# Fitting a helical minibinder to a Pseudomonas Fic protein

The binding site on Fic (filamentation induced by cAMP protein) from Pseudomonas mixes hydrocarbon side chains with charged groups and exposed backbone. A binder must cover the nonpolar surface without leaving polar atoms stripped of both water and a partner. Here a 72-residue minibinder presents two helices to that surface.

Target sequence: MGLVQVLNPTAVFCNDRERYYTMLSVADTGTTEGLEAWCIYVLKGVKDEIAKVDRLTDYAYLKHSILTPAVTFARQREWITKTEEAVLNKSITDRIVKSADLASVLPDLSGSQRTYLIKKLVSQGMLLPINEGARQYTIGFSNNYLMRGVIKGLREQGFIPQPLENP

Starting binder: DEDDSFDIAEEFFRIAIRAILELLQEIAIKLMGAKNKKERKKYEKLLWYAVIFLIVYLIRFHIFREREEEED

Computed backbone of the complex, before any changes:
């Protein structure tokens, strides 16, 4: 009971309502075979939901499937520059960056130019200080352009369901 | 002791992630069922903030995990 409450299989079932109703009708037959098919279907749905949470706790997956594609999405639409993309990708790779860390991806910028770029990205919500006033930053997604890519990626990975219309 | 505390904290993060995903699901369903522009904009805004919360939470979780590994 607690596992069912914490895990919400509705997300999986909302993505394929026709299959859900088909499997529910099989269970309604009351046969052992029908009840077993229903139980297997429900348990697979729960297993798939647990796997979604586990994938998000894997940073390589989060980075590769959600974060980096969101930056690429914004770059492809020219909403961010190539320089900005390089900074954001470095921030994703290293998780926490400071100005000196960015020198490797900004070889043509002086230290003051890097500081200005960081301030611009923070004002746009693309970088966030780890603490108020800190000079260490992490990637931020409160920016409209990056968030569109995140939502797209989450939907493609199945984290945001898209229920079909009832006939 | 210290391993037990880390495991409990990580399990708490997993539960929180699951709860946030359930919230996203509820908002998405309500957005798809929105009856007018006012209701649609309300749920779009809620979806937007829920996604921000999820991503910030995930990033902080992974920063926390990385720091615990360094303090070995």
């Amino acid at each position: 009971m607690g596992l069912v409450q914490v895990l919400n299989p509705t997300a999986v079932f909302c993505n394929d309502r026709e299959r859900y109703y088909t499997m529910l009708s099989v269970a309604d037959t009351g046969t052992t075979e029908g009840l077993e098919a229903w139980c297997i279907y429900v348990l697979k749905g729960v297993k798939d939901e647990i796997a979604k949470v586990d994938r998000l706790t894997d940073y390589a997956y989060l980075k590769h499937s959600i974060l980096t594609p969101a930056v690429t999405f914004a770059r492809q639409r020219e909403w961010i520059t190539k320089t900005e993309e390089a900074v954001l990708n470095k921030s994703i790779t290293d998780r926490i960056v400071k100005s000196a860390d960015l020198a490797s991806v900004l070889p043509d910028l002086s230290g003051s130019q890097r500081t200005y770029l960081i301030k611009k990205l923070v004002s746009q919500g693309m970088l966030l200080p780890i603490n108020e006033g800190a000079r260490q930053y992490t990637i931020g997604f409160s920016n409209n352009y990056l968030m569109r890519g995140v939502i797209k990626g989450l939907r493609e990975q199945g984290f945001i369901p898209q229920p079909l219309e009832n006939p | 002791d210290e391993d037990d505390s880390f495991d409990i904290a990580e399990e708490f993060f997993r539960i929180a992630i699951r709860a946030i995903l359930e919230l996203l699901q509820e908002i998405a369903i309500k957005l798809m069922g929105a009856k007018n522009k006012k209701e649609r904009k309300k749920y779009e805004k809620l979806l937007w903030y829920a996604v921000i919360f999820l991503i910030v939470y995930l990033i902080r979780f992974h920063i926390f995990r990385e720091r615990e590994e360094e303090e070995d």

All structures and binding effects described here are computed, and none is measured. Each variant is made from the running best, initially the starting binder, and compared with it.

## Side chains along the two helices

Variant I29→L is annotated in the prediction as affinity-preserving. On binder helix 1, isoleucine rests against the target's C14; leucine keeps that contact and also reaches P161. Either isomer appears to suit this nonpolar patch, and the running best retains isoleucine.

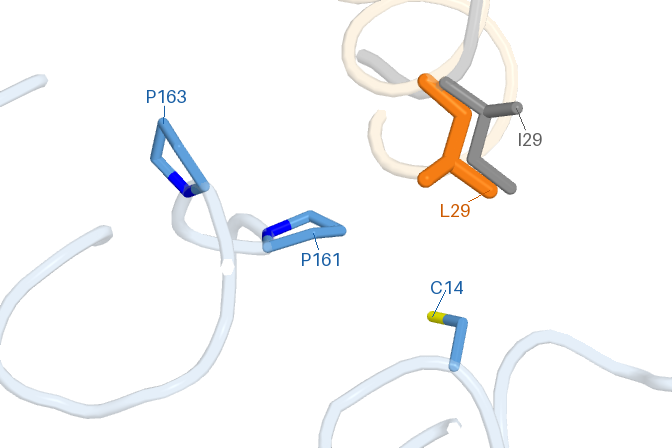
Binder mutation I29→L beside target C14, P161 and P163, with the old side chain gray, the new one orange and target residues blue. Throughout, dashed lines are the polar contacts of just the one model drawn; some don't hold up in repeat predictions, and the text doesn't count them.

For the binder in complex with the target, L54→A is predicted to be a strongly affinity-reducing change. The helix 2 leucine only grazes the target's L154, yet the alanine variant has no reliable bound arrangement. So little contact cannot explain the loss; leucine may instead support the binder's own fold. It stays.

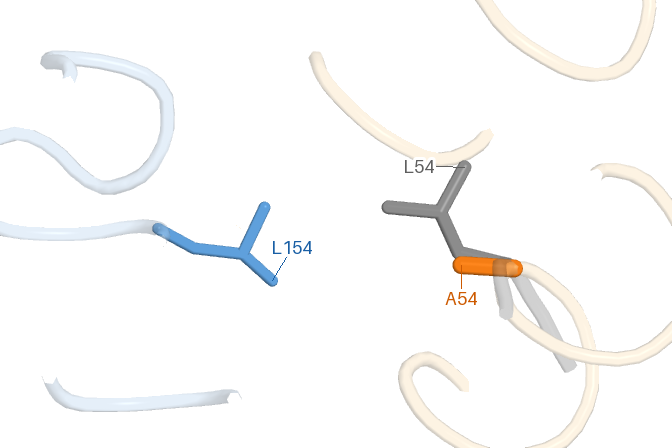
Binder mutation L54→A near target L154, with the variant laid onto the earlier design's pose.

H62→Q with R67→L, both in binder helix 2, greatly weakens predicted binding. H62 hydrogen-bonds to the backbone of target L56, lies against T57 and Y59, and bonds through its own backbone to R95. Binder R67 merely brushes target I96, I130 and Q136. The variant cannot be placed with confidence and is dropped. Losing the histidine is the likelier cause, though the pair does not isolate it.

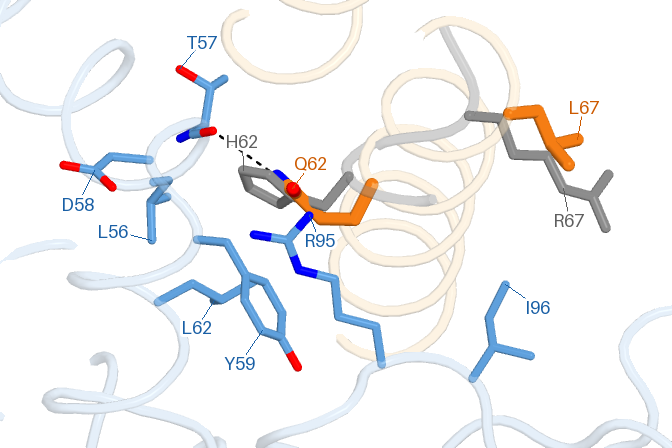
Binder mutations H62→Q and R67→L with target L56, T57, Y59, R95 and I96.

Variant L21→F on the binder has lower predicted affinity than the running best. The helix 1 leucine meets the target's L56, whereas phenylalanine leaves the binding geometry uncertain. A rigid ring may fit poorly where a smaller, branched side chain sits, and leucine remains.

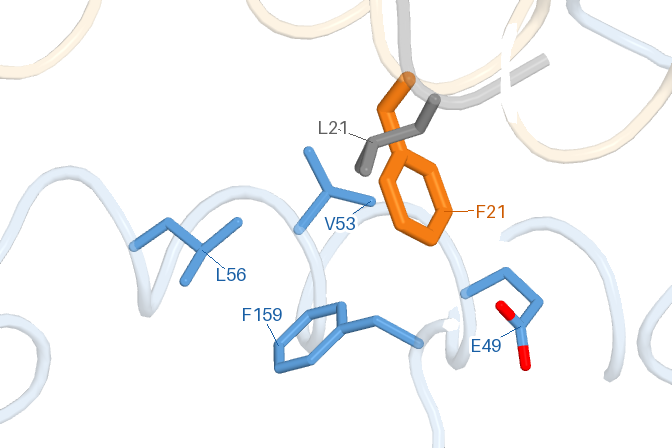
Binder mutation L21→F among target E49, V53, L56 and F159.

According to the prediction, the E22→Q, I59→M variant binds far better than the running best. On helix 1, glutamine sheds a charge and loosens the contact with target N8. On helix 2, isoleucine lies against target T138 and F141, while methionine reaches Y59, R95 and I139. Binder R14 also gains contact with target V53. Methionine's flexible length plausibly fills this recess better, but the two contributions cannot be separated. Both mutations enter the running best.

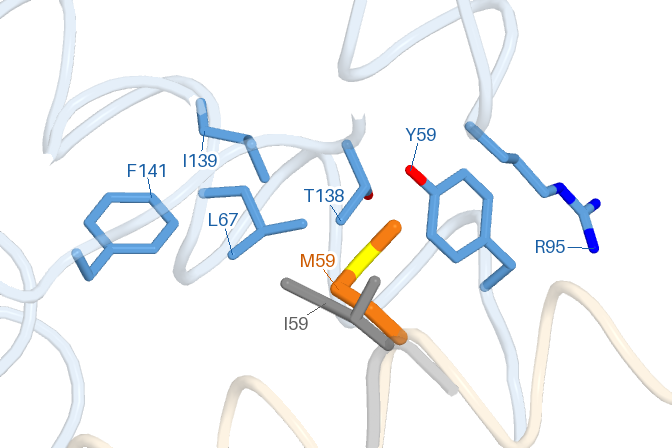
Binder mutation I59→M among target Y59, R95, T138, I139 and F141.

## Around the target's V53, T57 and I96

Variant R65→L is annotated as affinity-lowering in the model. The helix 2 arginine donates a hydrogen bond to the backbone of target T57. Leucine has no side-chain donor and makes no lasting target contact, which probably explains the decline. Elsewhere, binder H62 gains packing with target R95, and binder I55 loses target L67. Arginine is kept.

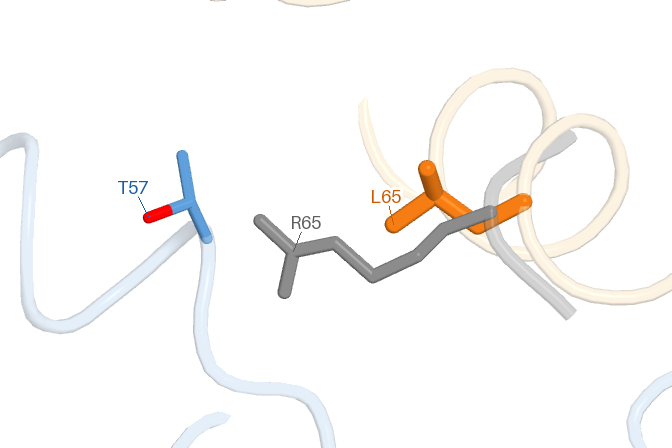
Binder mutation R65→L beside target T57.

In the modelled complex, I17→D with I63→M is a severely affinity-reducing change. Binder I17, on helix 1, covers target V53, and binder I63, on helix 2, covers target I96. No dependable pose emerges, and neither mutation is adopted. Burying a carboxylate against valine would be costly, although methionine may share the blame.

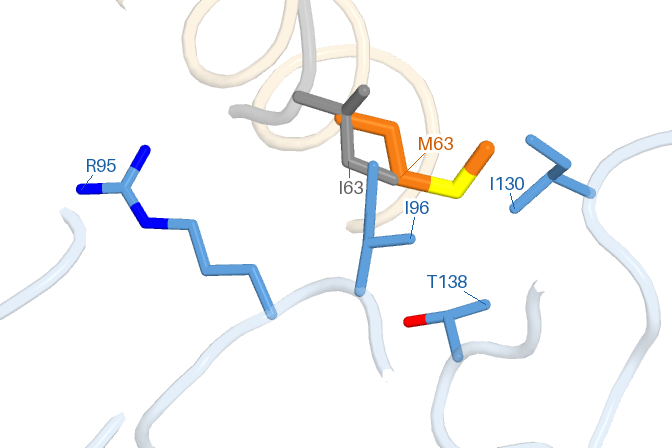
Binder mutation I63→M among target R95, I96, I130 and T138.

R14→Q with Q22→N in binder helix 1 weakens computed binding. R14 forms a salt bridge with target D54, hydrogen-bonds to T57 and leans on V53 and T57; glutamine keeps only a faint touch on V53. At binder position 22, asparagine loses an already marginal contact with target N8. The arginine's lost interactions seem the larger cost, though both residues change together. The pair is set aside.

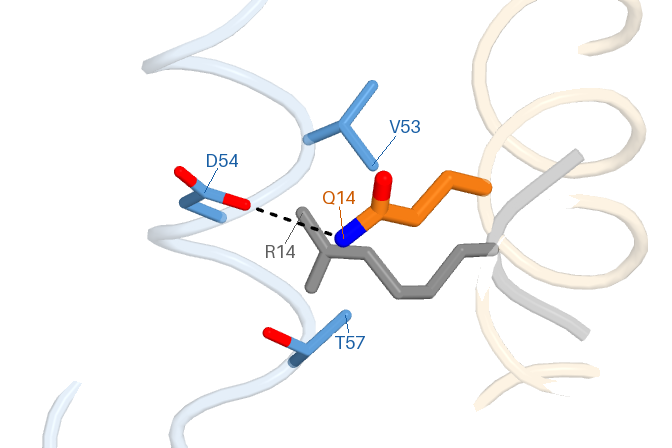
Binder mutation R14→Q beside target V53, D54 and T57.

For variant I63→T, predicted affinity falls below that of the running best. Threonine still meets target I96, as binder R67 now does too, but binder I52, I55 and M59 lose target S142, L67 and R95, respectively. A smaller, more polar side chain probably covers I96 less well and may shift helix 2. Isoleucine stays.

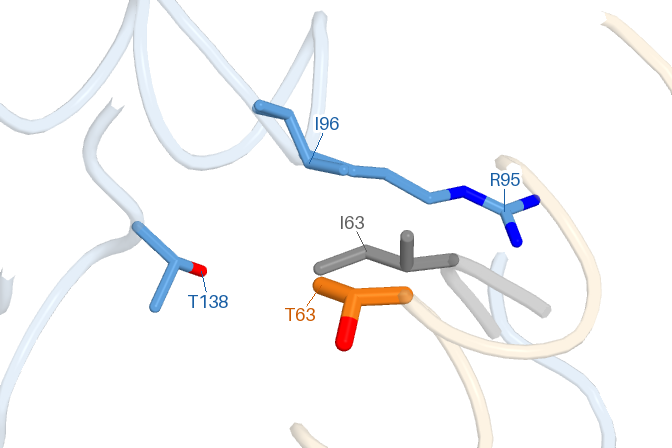
Binder mutation I63→T beside target R95, I96 and T138.

## The nonpolar floor and the R95 loop

According to the prediction, the Q22→F, M59→Y variant binds far worse than the running best. Binder Q22 scarcely reaches target N8, while binder M59 nestles among target Y59, R95 and I139. With both aromatics present, no convincing complex is found. Tyrosine may be too broad and stiff for the recess, but phenylalanine's part is unknown. Neither is carried forward.

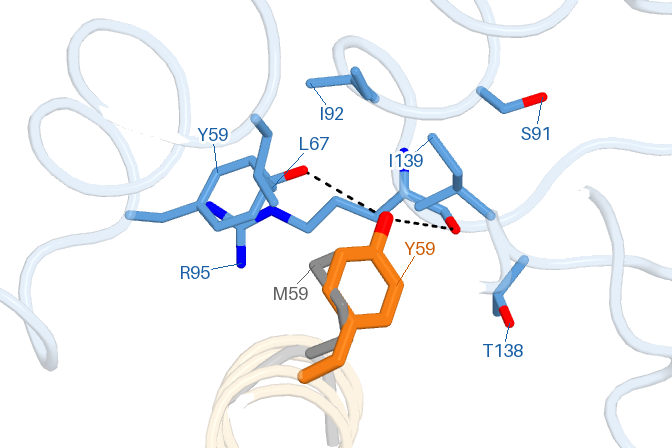
Binder mutation M59→Y among target Y59, L67, R95, T138 and I139.

Variant V51→W is annotated by the calculation as strongly affinity-lowering. The helix 2 valine fits against M147, I151 and L154 on a target helix. Tryptophan yields no trustworthy pose, suggesting that its large indole ring holds these closely matched surfaces apart. Valine is retained.

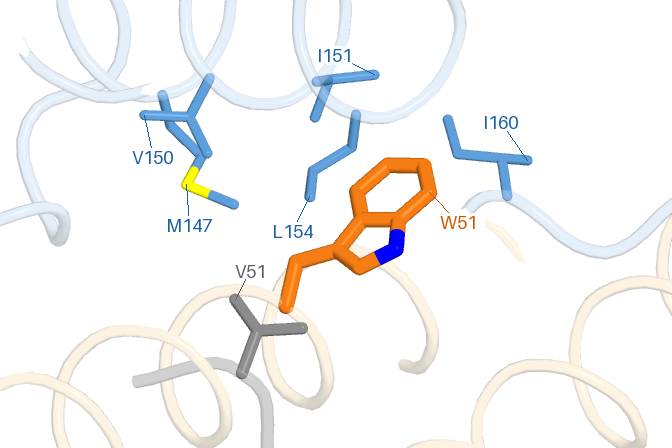
Binder mutation V51→W among target M147, V150, I151, L154 and I160.

For the bound minibinder, E66→T with R67→I is predicted to be affinity-neutral. At the end of helix 2, threonine replaces the salt bridge to target R95 with a hydrogen bond and lies against both R95 and I96. Isoleucine, like the arginine before it, only skims the target. Contacts elsewhere are traded, with binder W48 shifting from target N144 to N143. The salt bridge appears replaceable in this pairing, but the running best is unchanged.

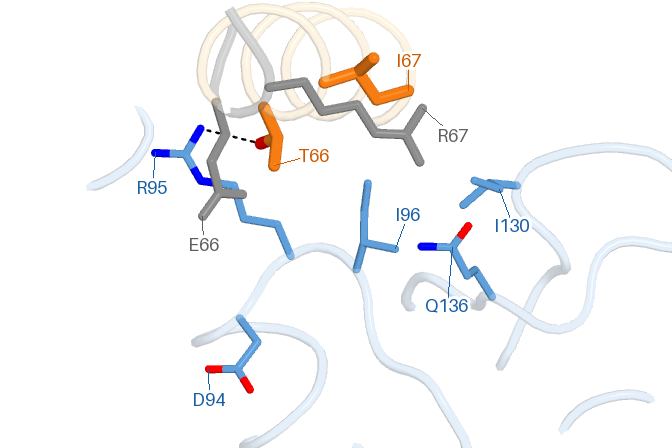
Binder mutations E66→T and R67→I near target D94, R95, I96, I130 and Q136.

## The P161 loop and the F141 patch

Q25→E with E26→S in binder helix 1 strengthens predicted binding. Q25 touches target A11 and P161; glutamate keeps P161 and forms a salt bridge with K52, despite the like charge of nearby target E49. Binder position 26 has no persistent target contact before or after. Binder M32 gains target Q162, while binder I55 loses target L67. The salt bridge is a plausible cause, though serine may contribute, and both mutations join the running best.

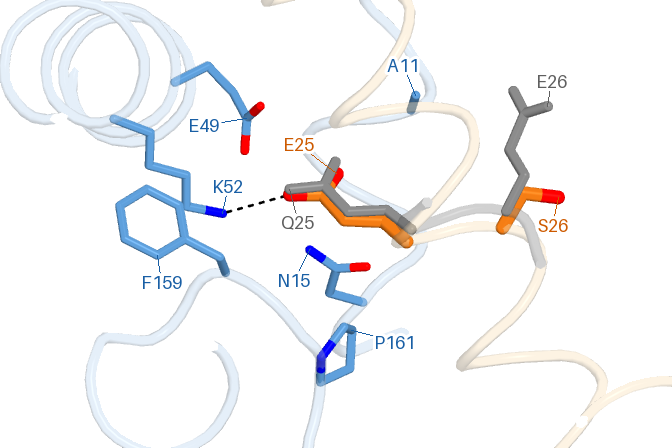
Binder mutations Q25→E and E26→S near target A11, E49, K52 and P161.

Variant I55→M shows increased computed affinity relative to the running best. On helix 2, methionine preserves isoleucine's contacts with target F141 and V150 and extends to I66. Binder I52 and M59 also settle against target F141, although minor contacts with target S142 and L154 are lost. The longer, unbranched chain seems to fill this hydrophobic pocket more completely. This variant becomes the running best.

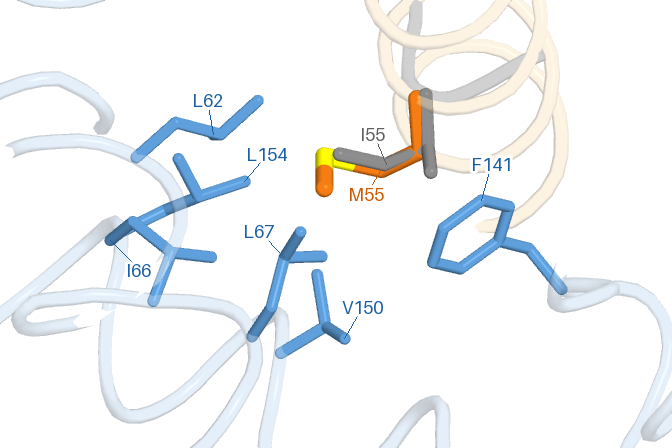
Binder mutation I55→M among target L62, I66, L67, F141 and V150.

According to the prediction, the L21→Q, E25→I variant binds worse than the running best. On helix 1, glutamine leaves target L56 for V53 and F159, hydrogen-bonding to the F159 backbone. Isoleucine touches target T10 and P161 but cannot pair with K52. Binder R18 gains a salt bridge to target D54. The new interactions apparently fail to repay the lost leucine packing and lysine pairing, whose separate costs are unknown. Both mutations are discarded.

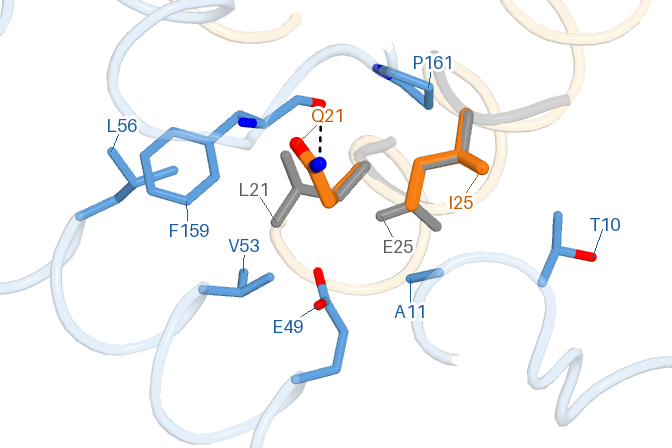
Binder mutations L21→Q and E25→I near target T10, V53, L56, F159 and P161.

Variant M32→R, V56→N is annotated in the model as affinity-preserving. On helix 1, methionine rests on target Q162 and P163; arginine bonds to the Q162 backbone and lies along P163 and L164. On helix 2, asparagine turns valine's glancing contact with target F141 into packing and a backbone hydrogen bond. Binder M59, however, loses target R95 and F141. That loss and the cost of desolvating polar groups may cancel the gains, and the running best stands.

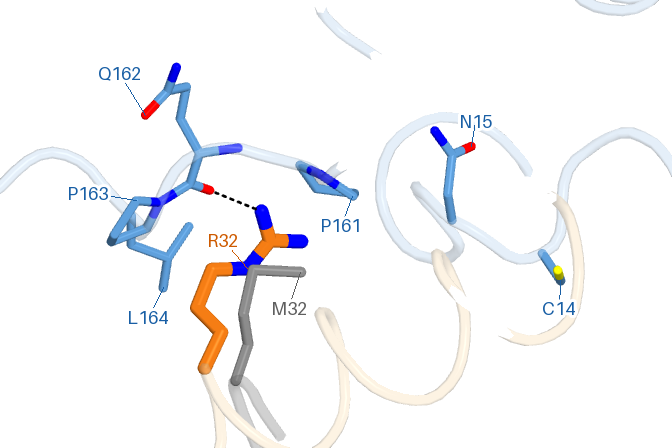
Binder mutation M32→R near target P161, Q162, P163 and L164.

## What the site asks of a binder

The best design carries E22→Q, Q25→E, E26→S, I55→M and I59→M. It has a confidently modelled interface and is predicted to bind far better than the starting binder.

Final binder: DEDDSFDIAEEFFRIAIRAILQLLESIAIKLMGAKNKKERKKYEKLLWYAVIFLMVYLMRFHIFREREEEED

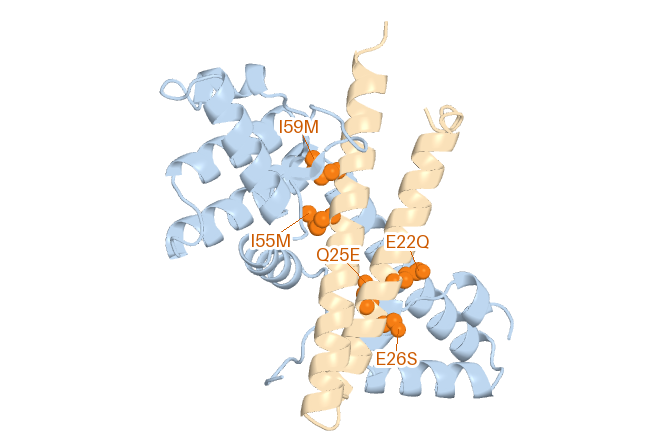
The final complex, with the target pale blue, the binder pale orange and side chains that differ from the start as orange spheres.

The predictions favor a nonpolar center matched in shape. On binder helix 2, that means compact valine at 51 against target M147, I151 and L154, flexible methionines at 55 and 59 around target F141, and isoleucine at 63 over target I96. Binder W48 and L58 extend this surface but are not varied, and binder L54 matters despite its slight contact. Helix 1 contributes aliphatic I17 and L21, facing target V53 and L56.

Around that center, the predictions favor specific polar partners: binder R14 for target D54, E25 for target K52, and H62 and R65 for the backbone of target L56 and T57. Only R65 is tested alone. Binder positions 29, 32, 56, 66 and 67 accept the alternatives seen in the neutral variants, without predicted gain.

The modelled results argue against bulky aromatics at binder positions 21, 51 and probably 59, against shrinking 54 or 63, and against placing a charge on the target's V53. Added hydrogen bonds do not by themselves raise predicted affinity, particularly when nonpolar packing is lost alongside them.